# Replacements in a minibinder against a bacterial septum formation-related protein

The starting design was a 65-residue minibinder that lay against its target, a bacterial septum formation-related domain-containing protein, through its fourth and fifth strands and the neighboring loops.

Target sequence: MLVRLAALATAAALALGGCSPAESDPTEEQSSEQQGQSGGQSGDQSGEQSGEETETIEAPEPGVCRVLEPADIAEASNDTEPVDCAEPHNAETFLVASFGDELADAEYDDERQGQVVYDRCTKGFMKFTGANESLALRSVLSWAWWRPTQEEWDAGARWFRCDVVGGTDQSAELVELPETAKGVLLGIPGDRWMSCVQGDSVSGVPPVPCTEPHDWRAVTTIVVGQEKDKYPGDRLVEVLSRDYCSDSVGAWMNYPVDYEFAYTWFHKAEWEAGNRRSICWAGTKE

Starting binder sequence: MKLKAKGRKIIIKESEDEIVFYDPKTQRTYVYRDGIVSSFPKPGPPKYSSLSFDELLEKLEVEKI

The two are predicted to dock like this:
């Protein structure tokens, strides 16, 4: 979705990605450790005498840090052992909650789980990191969620866990987080947390932190519709996204005579999954 | 001559322009469009993917028939 406008002259090379570094508020050092080991695992301390299969129904702990692999994000459940948050990590748990009584009798595959999690983890991620929805989409940081295993669900477990993660299941590797990701996206986040793209197209490749060499920077987003609207059709979604991104990228660059912009728009599948935003990208050869 | 899930319940919706896969176990959606696989939680914004189409089929245990 790359569009090039007519070139005339650029009076000022806007330092588009080179601005600002200002940090957020100071953060108290946080040491999170796994709390009380008790609960769902019997025999966890004493010498193992038989291989009794005890399905844990105890929820994981909030505020815990982990080193995950991208493939872990695509799994239904995760039991990776925590690490000290002062050590290198790429995941931090910001919410642990229950699906509640309405889903107590639901099947493991009931899609209402995903709907609950989307609502809770999206809002929780923004509150925890300090991002608004637009900034969340323009960051290389994301959230991921997990629930109990099938066996634990059958035994009555009804928790879900949301983590800030340094990428997605499609990343080559997950970006290391600071000791805590709380507030990491407040104000004007540092370039290591912002999304940039290398190459000719903003589609089909994973973004990189804007501290890496790049050709494109995510600079804003547009809301194409409201939650309860009918899908407006591919043509309208693209035109609205293109026109907005052309204007907004020009404004972001302070209206140079010539500039490059791109947009990541979406189709019905993404709309039905809940998406309403397209991402605007500025051509920034850095 | 299309696609068939082998043992997992994968919901497949094919159209002229795209193939959409939904995995109820992980509650993730995958879209193959214009030669590119993307994935996202349901519901959620579009995300990139490094998977090829054949790698996606292998991951989801879907075969061409």
């Amino acid at each position: 979705m790359l569009v090039r406008l007519a070139a005339l002259a650029t009076a000022a090379a806007l330092a588009l990605g080179g601005c600002s570094p200002a940090e957020s508020d100071p953060t108290e050092e946080q040491s999170s450790e796994q709390q009380g080991q008790s609960g769902g695992q019997s025999g966890d301390q004493s010498g193992e005498q038989s291989g009794e299969e005890t399905e844990t129904i105890e929820a994981p702990e909030p505020g815990v840090c982990r080193v995950l692999e991208p493939a872990d994000i695509a799994e239904a459940s995760n039991d990776t052992e925590p690490v000290d948050c002062a050590e290198p990590h790429n995941a931090e748990t910001f919410l642990v909650a229950s699906f509640g009584d309405e889903l107590a009798d639901a099947e493991y595959d009931d899609e209402r789980q995903g709907q609950v999690v989307y609502d809770r983890c999206t809002k929780g991620f923004m509150k925890f990191t300090g991002a608004n929805e637009s900034l969340a989409l323009r960051s290389v940081l994301s959230w991921a969620w997990w629930r109990p295993t099938q066996e634990e669900w059958d035994a009555g477990a009804r928790w879900f866990r949301c983590d800030v993660v340094g990428g997605t299941d499609q990343s080559a590797e997950l970006v290391e987080l600071p000791e805590t990701a709380k507030g990491v996206l407040l104000g004007i986040p540092g370039d290591r947390w912002m999304s940039c793209v290398q190459g000719d197209s903003v589609s089909g490749v994973p973004p990189v932190p804007c501290t890496e060499p790049h050709d494109w920077r995510a600079v804003t987003t547009i809301v194409v519709g409201q939650e309860k609207d009918k899908y407006p059709g591919d043509r309208l979604v693209e035109v609205l996204s293109r026109d907005y991104c052309s204007d907004s990228v020009g404004a972001w660059m302070n209206y140079p005579v010539d500039y490059e912009f791109a947009y990541t728009w979406f189709h019905k599948a993404e709309w039905e999954a809940g998406n309403r935003r397209s991402i605007c990208w500025a051509g920034t050869k850095e | 001559m299309k696609l068939k899930a082998k043992g997992r319940k994968i919901i497949i919706k094919e159209s002229e322009d795209e193939i959409v896969f939904y995995d109820p176990k992980t509650q993730r959606t995958y879209v193959y469009r214009d030669g590119i696989v993307s994935s996202f939680p349901k519901p959620g914004p579009p995300k990139y993917s490094s998977l090829s189409f054949d790698e996606l089929l292998e991951k989801l245990e879907v075969e061409k028939i």

On the binder's fourth strand, Arg28 and Arg33 formed salt bridges with target Asp169 and Glu270, respectively, while Gln27 hydrogen-bonded to the backbone of target Asp110 and Gly114. Binder Phe40, on the fifth strand, rested on a target helix, and the following loop ran past target Tyr118 toward Gln170.

Every structure and outcome here came from computation, and nothing was measured in a laboratory.

## Trial 1: Ser39Asn, Phe40Arg and Pro43Lys

Binder Ser39 had grazed target Asp169 and Gln170, Phe40 had covered target Ala269, Glu270 and Ala273, and Pro43 had leaned on target Tyr118. The three replacements were strongly disfavored by the calculation, so the starting design remained the running best. No reliable pose emerged. Arginine may have suited the two alanines less well than an aromatic ring, though its effect was not isolated.

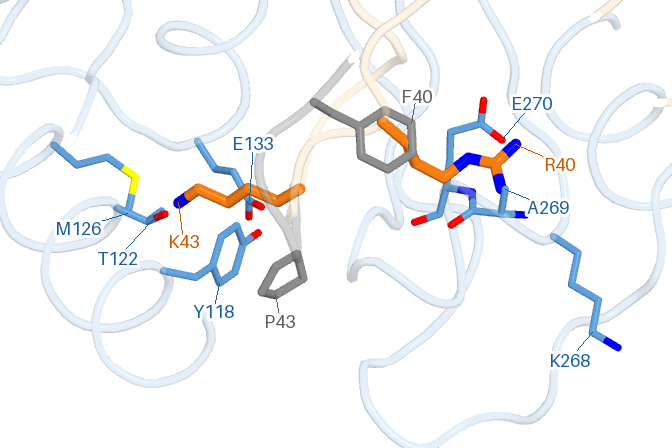
Phe40Arg and Pro43Lys overlaid on the earlier pose near target Tyr118, Ala269 and Glu270, with old side chains gray, new ones orange and target residues blue. Dashes in these pictures mark polar contacts in a single prediction; the discussion ignores those that don't recur across predictions.

## Trial 2: Arg28Ser, Ser38Tyr and Leu51Phe

Besides its salt bridge, binder Arg28 had touched target Ala74. Ser38 had skimmed target Glu270, and loop residue Leu51 had met target Gln170. The variant underperformed badly in silico and was dropped. It could not be placed with confidence, perhaps because short, neutral serine could not replace the charge pair with target Asp169.

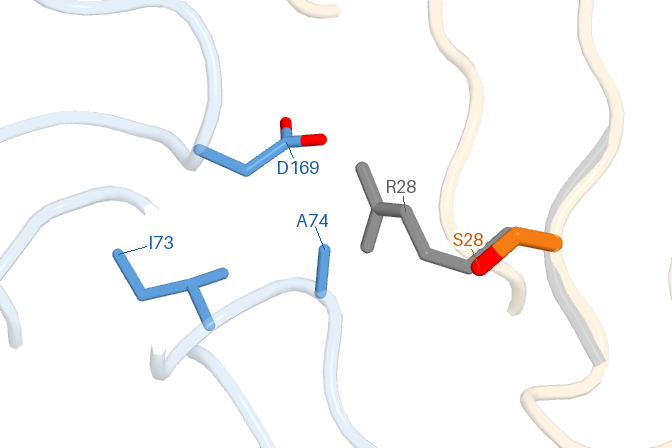
Arg28Ser overlaid on the earlier pose beside target Ile73, Ala74 and Asp169.

## Trial 3: Val20Ile, Lys25Glu and Pro41Ile

Val20, on the binder's third strand, had brushed target Ala269. In the loops, Lys25 had bonded through its backbone to target Arg147, and Pro41 had lacked a steady partner. This set was predicted to strengthen binding and became the running best.

The pose shifted, and binder Ile41 settled against target Tyr118 and Trp143, while the other two positions kept their contacts. A branched hydrophobic side chain meeting two aromatic rings was a plausible source of the gain, although it was never tested alone.

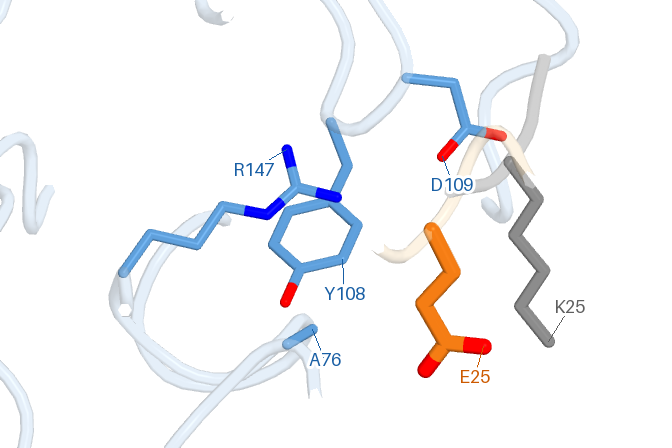
Lys25Glu with target Tyr108, Asp109 and Arg147.

## Trial 4: Ala5Ser and Pro43Gly

Ala5, on the binder's first strand, had made no lasting contact, and Pro43 by now lay on target Gly274. The calculation strongly favored the pair, and both replacements were carried forward.

Ser5 stayed out of the interface. In a shifted pose, the backbone of binder Gly43 hydrogen-bonded to target Tyr118 and to the backbone of target Ala273. Proline restricts the chain and has no amide hydrogen, so glycine probably let the loop turn and offer its backbone to the target.

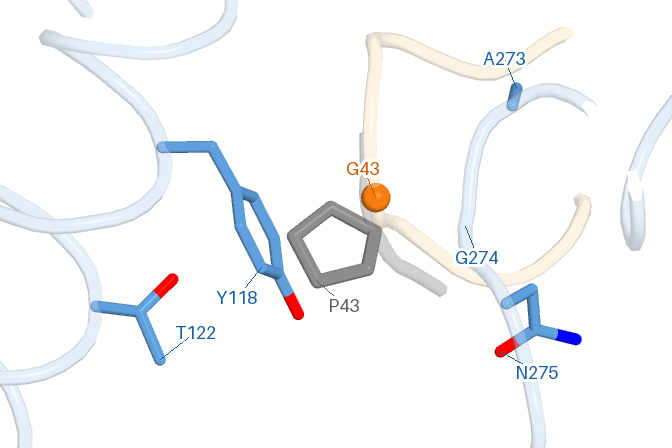
Pro43Gly among target Tyr118, Ala273 and Gly274.

## Trial 5: Glu25Leu, Gly43Ala and Gly44Ser

Binder Glu25 and Gly43 had supplied backbone bonds, while Gly44 had only grazed target Tyr118 and Asn275. Predicted binding was essentially unchanged, and the running best stood. Leu25 kept the bond to target Arg147 and added contact with target Tyr108. Ala43 kept the bond to target Ala273 but traded the other for packing, suggesting that this loop could accept small side chains.

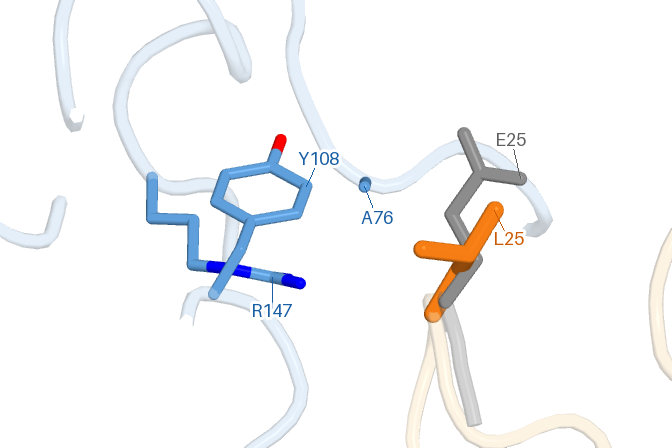
Glu25Leu beside target Ala76, Tyr108 and Arg147.

## Trial 6: Glu18Lys and Pro24Ala

Of these binder loop residues, Glu18 had no regular partner and Pro24 had rested on target Asp109. The variant performed about equally in silico and was not adopted. Ala24 made only faint contact. Binder Lys9 gained a salt bridge to target Asp109 as Arg33 lost its own, changes that may have cancelled out.

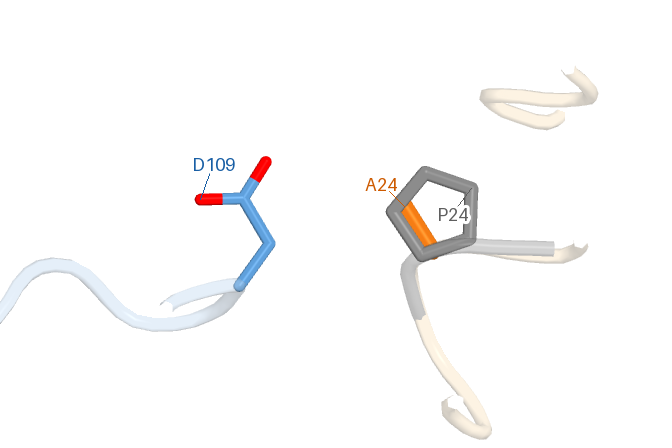
Pro24Ala next to target Asp109.

## Trial 7: Glu18Asp, Gln27Ala and Gly43Ala

Binder Gln27 and Gly43 had both hydrogen-bonded to the target backbone, whereas Glu18 had been free. The combination was predicted to weaken binding and was set aside. Ala27 could not make glutamine's side-chain bonds, and Ala43 this time only packed. Because Gly43Ala had been tolerated in trial 5, losing Gln27 seemed the likelier cause, though binder Asp17 also approached the like-charged target Asp234.

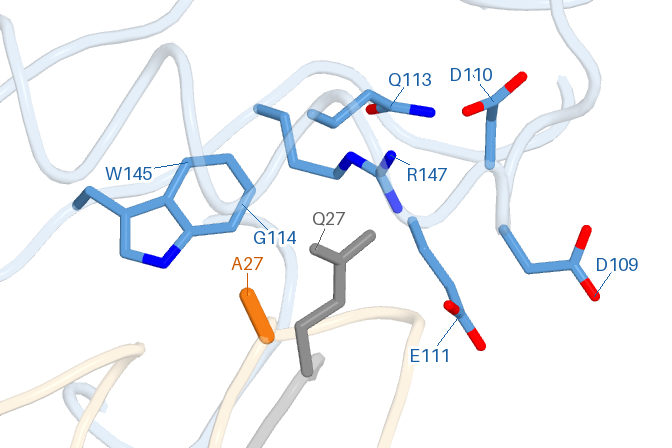
Gln27Ala near target Asp110, Gly114 and Trp145.

## Trial 8: Pro45Met and Pro46Leu

In the binder's long loop, Pro45 had sat on target Leu137, and Pro46 had lightly touched target Trp265, Phe266, Glu270 and Asn275. The calculation disfavored this pair by a wide margin, and neither was kept. The binder shifted, with Met45 reaching target Ala136 and Trp143 and Leu46 finding no steady partner. Two larger, more flexible residues may have rerouted the loop.

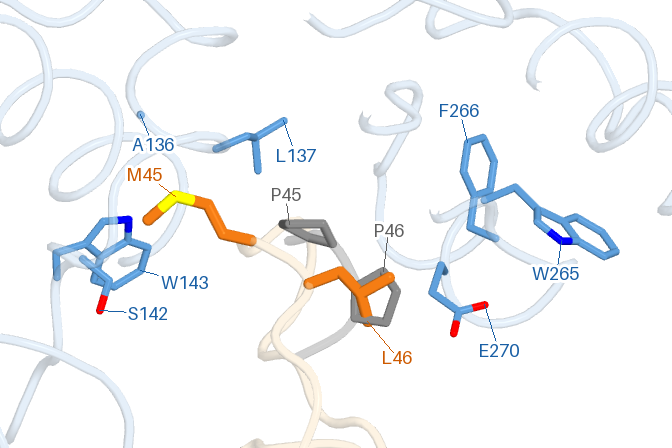
Pro45Met and Pro46Leu with target Ala136, Leu137, Trp143 and Trp265.

## Trial 9: Val31Ala, Ile36Val and Pro45Ala

On the binder's strands, Val31 had skimmed target Glu270 and Ile36 had covered target Ser203 and Gly204. Pro45 still lay on target Leu137. The trimmed variant outperformed the running best in silico and took its place.

Val36 retained only target Gly204, and both alanines made faint contacts. Elsewhere, binder Gln27 gained a hydrogen bond to target Gln113, and binder Ser39 bonded to target Asp169 and Gln170, although Arg33 lost its bond to target His267. Smaller side chains may have helped indirectly, by letting these polar groups settle.

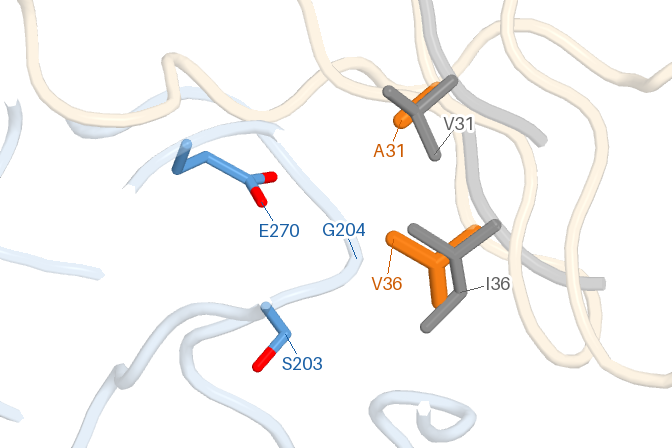
Ile36Val and Val31Ala with target Ser203, Gly204 and Glu270.

## Trial 10: Glu25Lys, Gly43Pro and Ala45Pro

These replacements restored starting residues where binder Glu25 and Gly43 had made backbone bonds and Ala45 had brushed target Leu137 and Asn275. Binding was predicted to weaken greatly, so the running best stayed. Lys25 gained a salt bridge to target Glu75, but the pose moved, Pro43 made neither of glycine's bonds, and binder Arg28 left target Asp169. This again suggested that position 43 needed an available backbone.

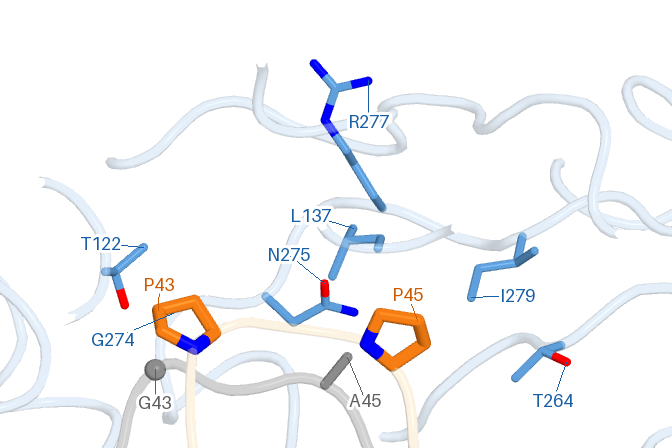
Gly43Pro and Ala45Pro near target Thr122, Leu137, Gly274 and Ile279.

## Trial 11: Tyr22Leu, Glu25Gln and Gly44Pro

Tyr22, on the binder's third strand, had just reached target Glu111, Glu25 had bonded to target Arg147, and Gly44 had grazed target Tyr118 and Asn275. Heavily disfavored by the calculation, the variant was discarded. Leu22 lost contact, Gln25 kept its bond, and Pro44 met target Tyr118 and target Ala13 through Ala15. Binder Gln27 and Arg28 each lost contacts, possibly because a stiffer loop disturbed the wider fit.

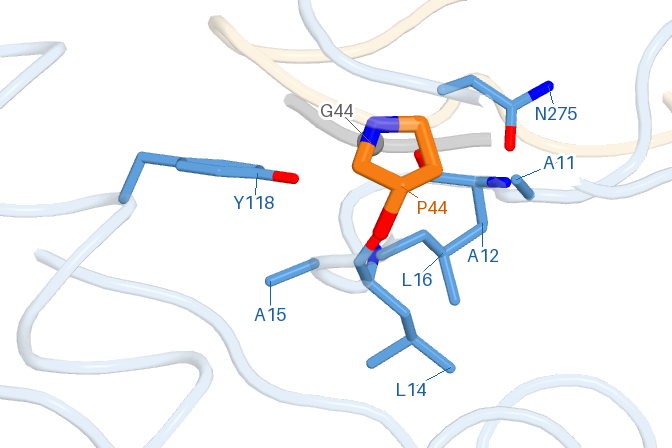
Gly44Pro with target Leu14, Ala15, Tyr118 and Asn275.

## Trial 12: Tyr22Val, Arg33Ile and Ser39Lys

Binder Tyr22 had been marginal, but Arg33 had engaged target His267 and Glu270, and Ser39 had bonded to target Asp169 and Gln170. This set underperformed severely in silico and was not retained. With no dependable pose, the cause was uncertain. Isoleucine could not form the salt bridge, and lysine may have been too long for serine's site.

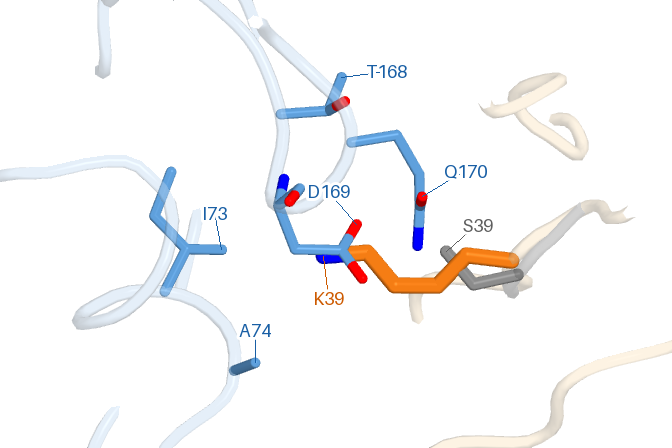
Ser39Lys overlaid on the earlier pose near target Thr168, Asp169 and Gln170.

## Trial 13: Arg28Lys, Ser49Pro and Ser50Leu

Binder Arg28 had held target Asp169 and the Ile73 backbone. In the loop, Ser49 had hydrogen-bonded to target Gln170 and Ser50 had skimmed target Gly204 through Pro206. A large weakening of binding was predicted, leaving the running best unchanged.

Lys28 kept both polar interactions, and Leu50 rested on target Pro206. Pro49 lost serine's hydrogen bond, however, and binder Gln27 and Ser39 each lost one too. The thinner polar network may have mattered even with the charge preserved.

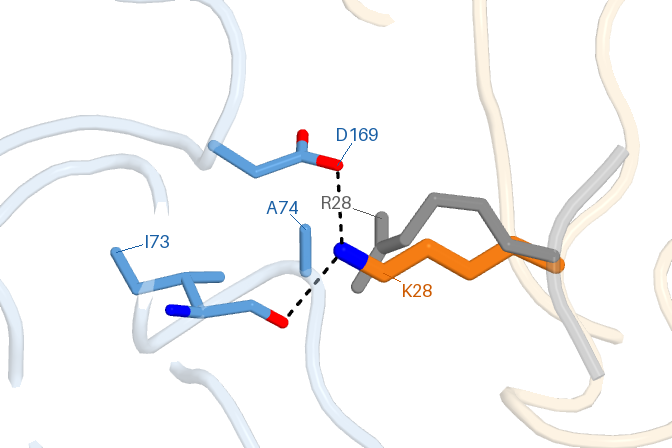
Arg28Lys beside target Ile73, Ala74 and Asp169.

## Trial 14: Glu18Ile and Gly44Tyr

Binder Glu18 had lightly touched target His267, and Gly44 had lain beside target Tyr118 and Asn275. The calculation sharply disfavored the pair, which was dropped. No trustworthy pose was available to explain why. Since serine had been tolerated at position 44, tyrosine's bulk was a reasonable suspect.

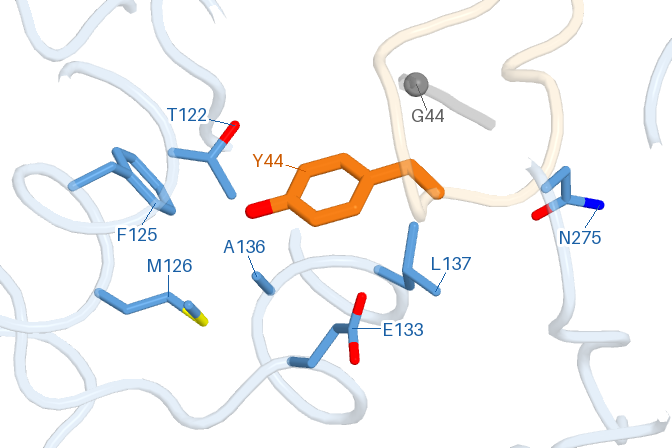
Gly44Tyr with target Thr122, Phe125, Leu137 and Asn275.

## Trial 15: Pro24Arg, Phe40Leu and Lys42Gln

Binder Pro24 had contacted target Asp109, Phe40 had spanned target Ala269, Glu270 and Ala273, and Lys42 had lain along target Gly114 and Gln115. The variant underperformed in silico and went no further. In a shifted pose, Arg24 paired with target Asp109 and Gln42 moved to target Tyr118, but Leu40 kept only target Glu270. The new salt bridge apparently could not offset reduced helix coverage and the loss of binder Arg28's bridge.

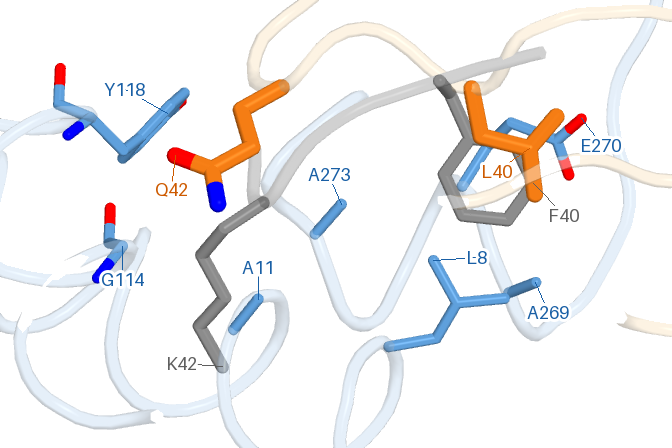
Lys42Gln and Phe40Leu near target Gly114, Tyr118, Ala269 and Glu270.

## Trial 16: Lys13Arg, Arg28Met and Lys47Glu

Lys13, on the binder's second strand, had been unengaged, Arg28 had held target Ile73 and Asp169, and Lys47 had touched target Thr168. These replacements were predicted to weaken binding substantially and were rejected. Arg13 grazed target Leu5 and Glu47 kept its contact, but the pose shifted and Met28 had no steady partner. Removing the charge facing target Asp169 was the likeliest explanation.

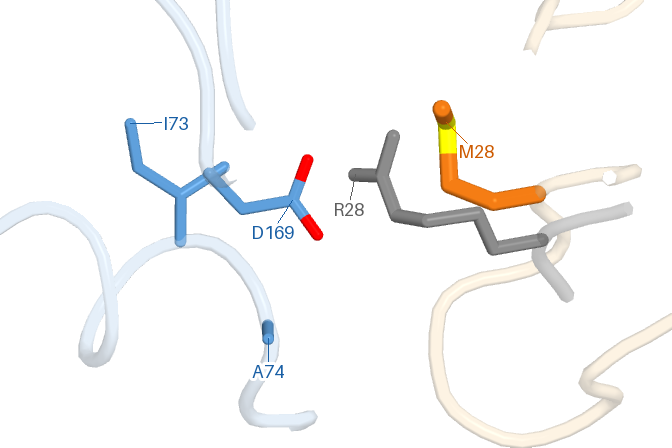
Arg28Met with target Ile73, Ala74 and Asp169.

## Trial 17: Ser38Glu and Leu51Arg

Binder Ser38 and Leu51 had made glancing contact with target Glu270 and Gln170, respectively. The pair was disfavored by the calculation and not kept. Arg51 bonded to the backbone of target Asp169, but Glu38 sat close to target Glu270. Repulsion between these acids may have driven the shift in pose, in which binder Gly43 lost its bond to target Tyr118.

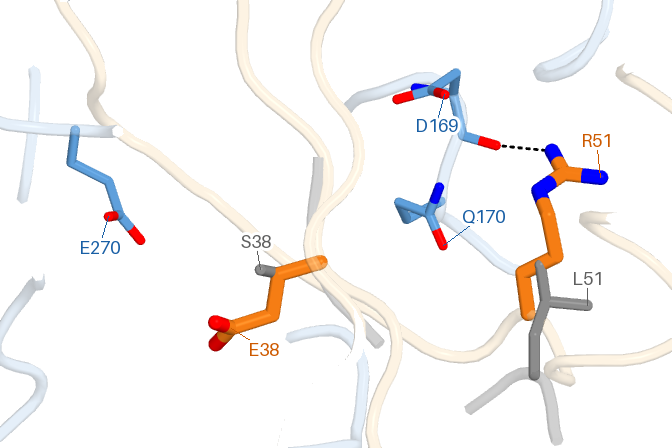
Leu51Arg and Ser38Glu near target Asp169, Gln170 and Glu270.

## The overall best design

The design from trial 9 was the best overall and far outperformed the start in silico, with a confidently predicted interface. It carried Ala5Ser, Val20Ile, Lys25Glu, Val31Ala, Ile36Val, Pro41Ile, Pro43Gly and Pro45Ala.

Final binder sequence: MKLKSKGRKIIIKESEDEIIFYDPETQRTYAYRDGVVSSFIKGGAPKYSSLSFDELLEKLEVEKI

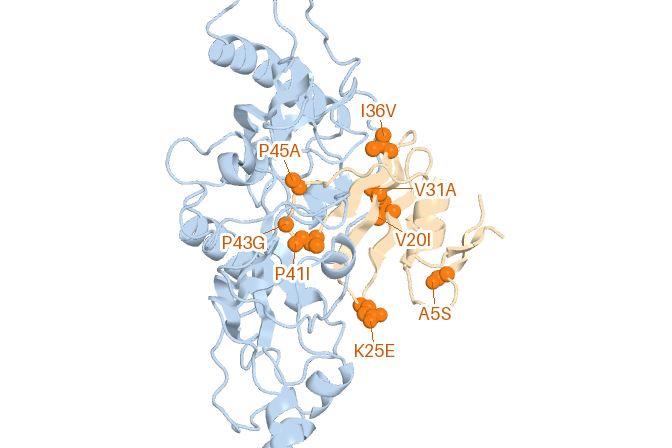
The whole final complex, with the target pale blue, the binder pale orange and side chains that differ from the start as orange spheres.

## What this target wanted from a binder

Because replacements came in groups, preferences at single positions remained inferences. The predictions favored binder arginines at 28 and 33 facing target Asp169 and Glu270, glutamine at 27 reaching the target backbone, and serines at 39 and 49 bonding to target Gln170. For packing, they favored an aromatic ring at binder position 40 over target Ala269 and Ala273, and a branched hydrophobic residue at 41 against target Trp143.

In the following binder loop, the predictions favored small residues at 43 through 45, particularly Gly43 with its backbone bonded to target Tyr118 and Ala273. They disfavored designs with proline at 43 or 44, bulky side chains at 43 through 45, or an acid at 38 beside target Glu270. New salt bridges elsewhere did not rescue designs that gave up the central contacts.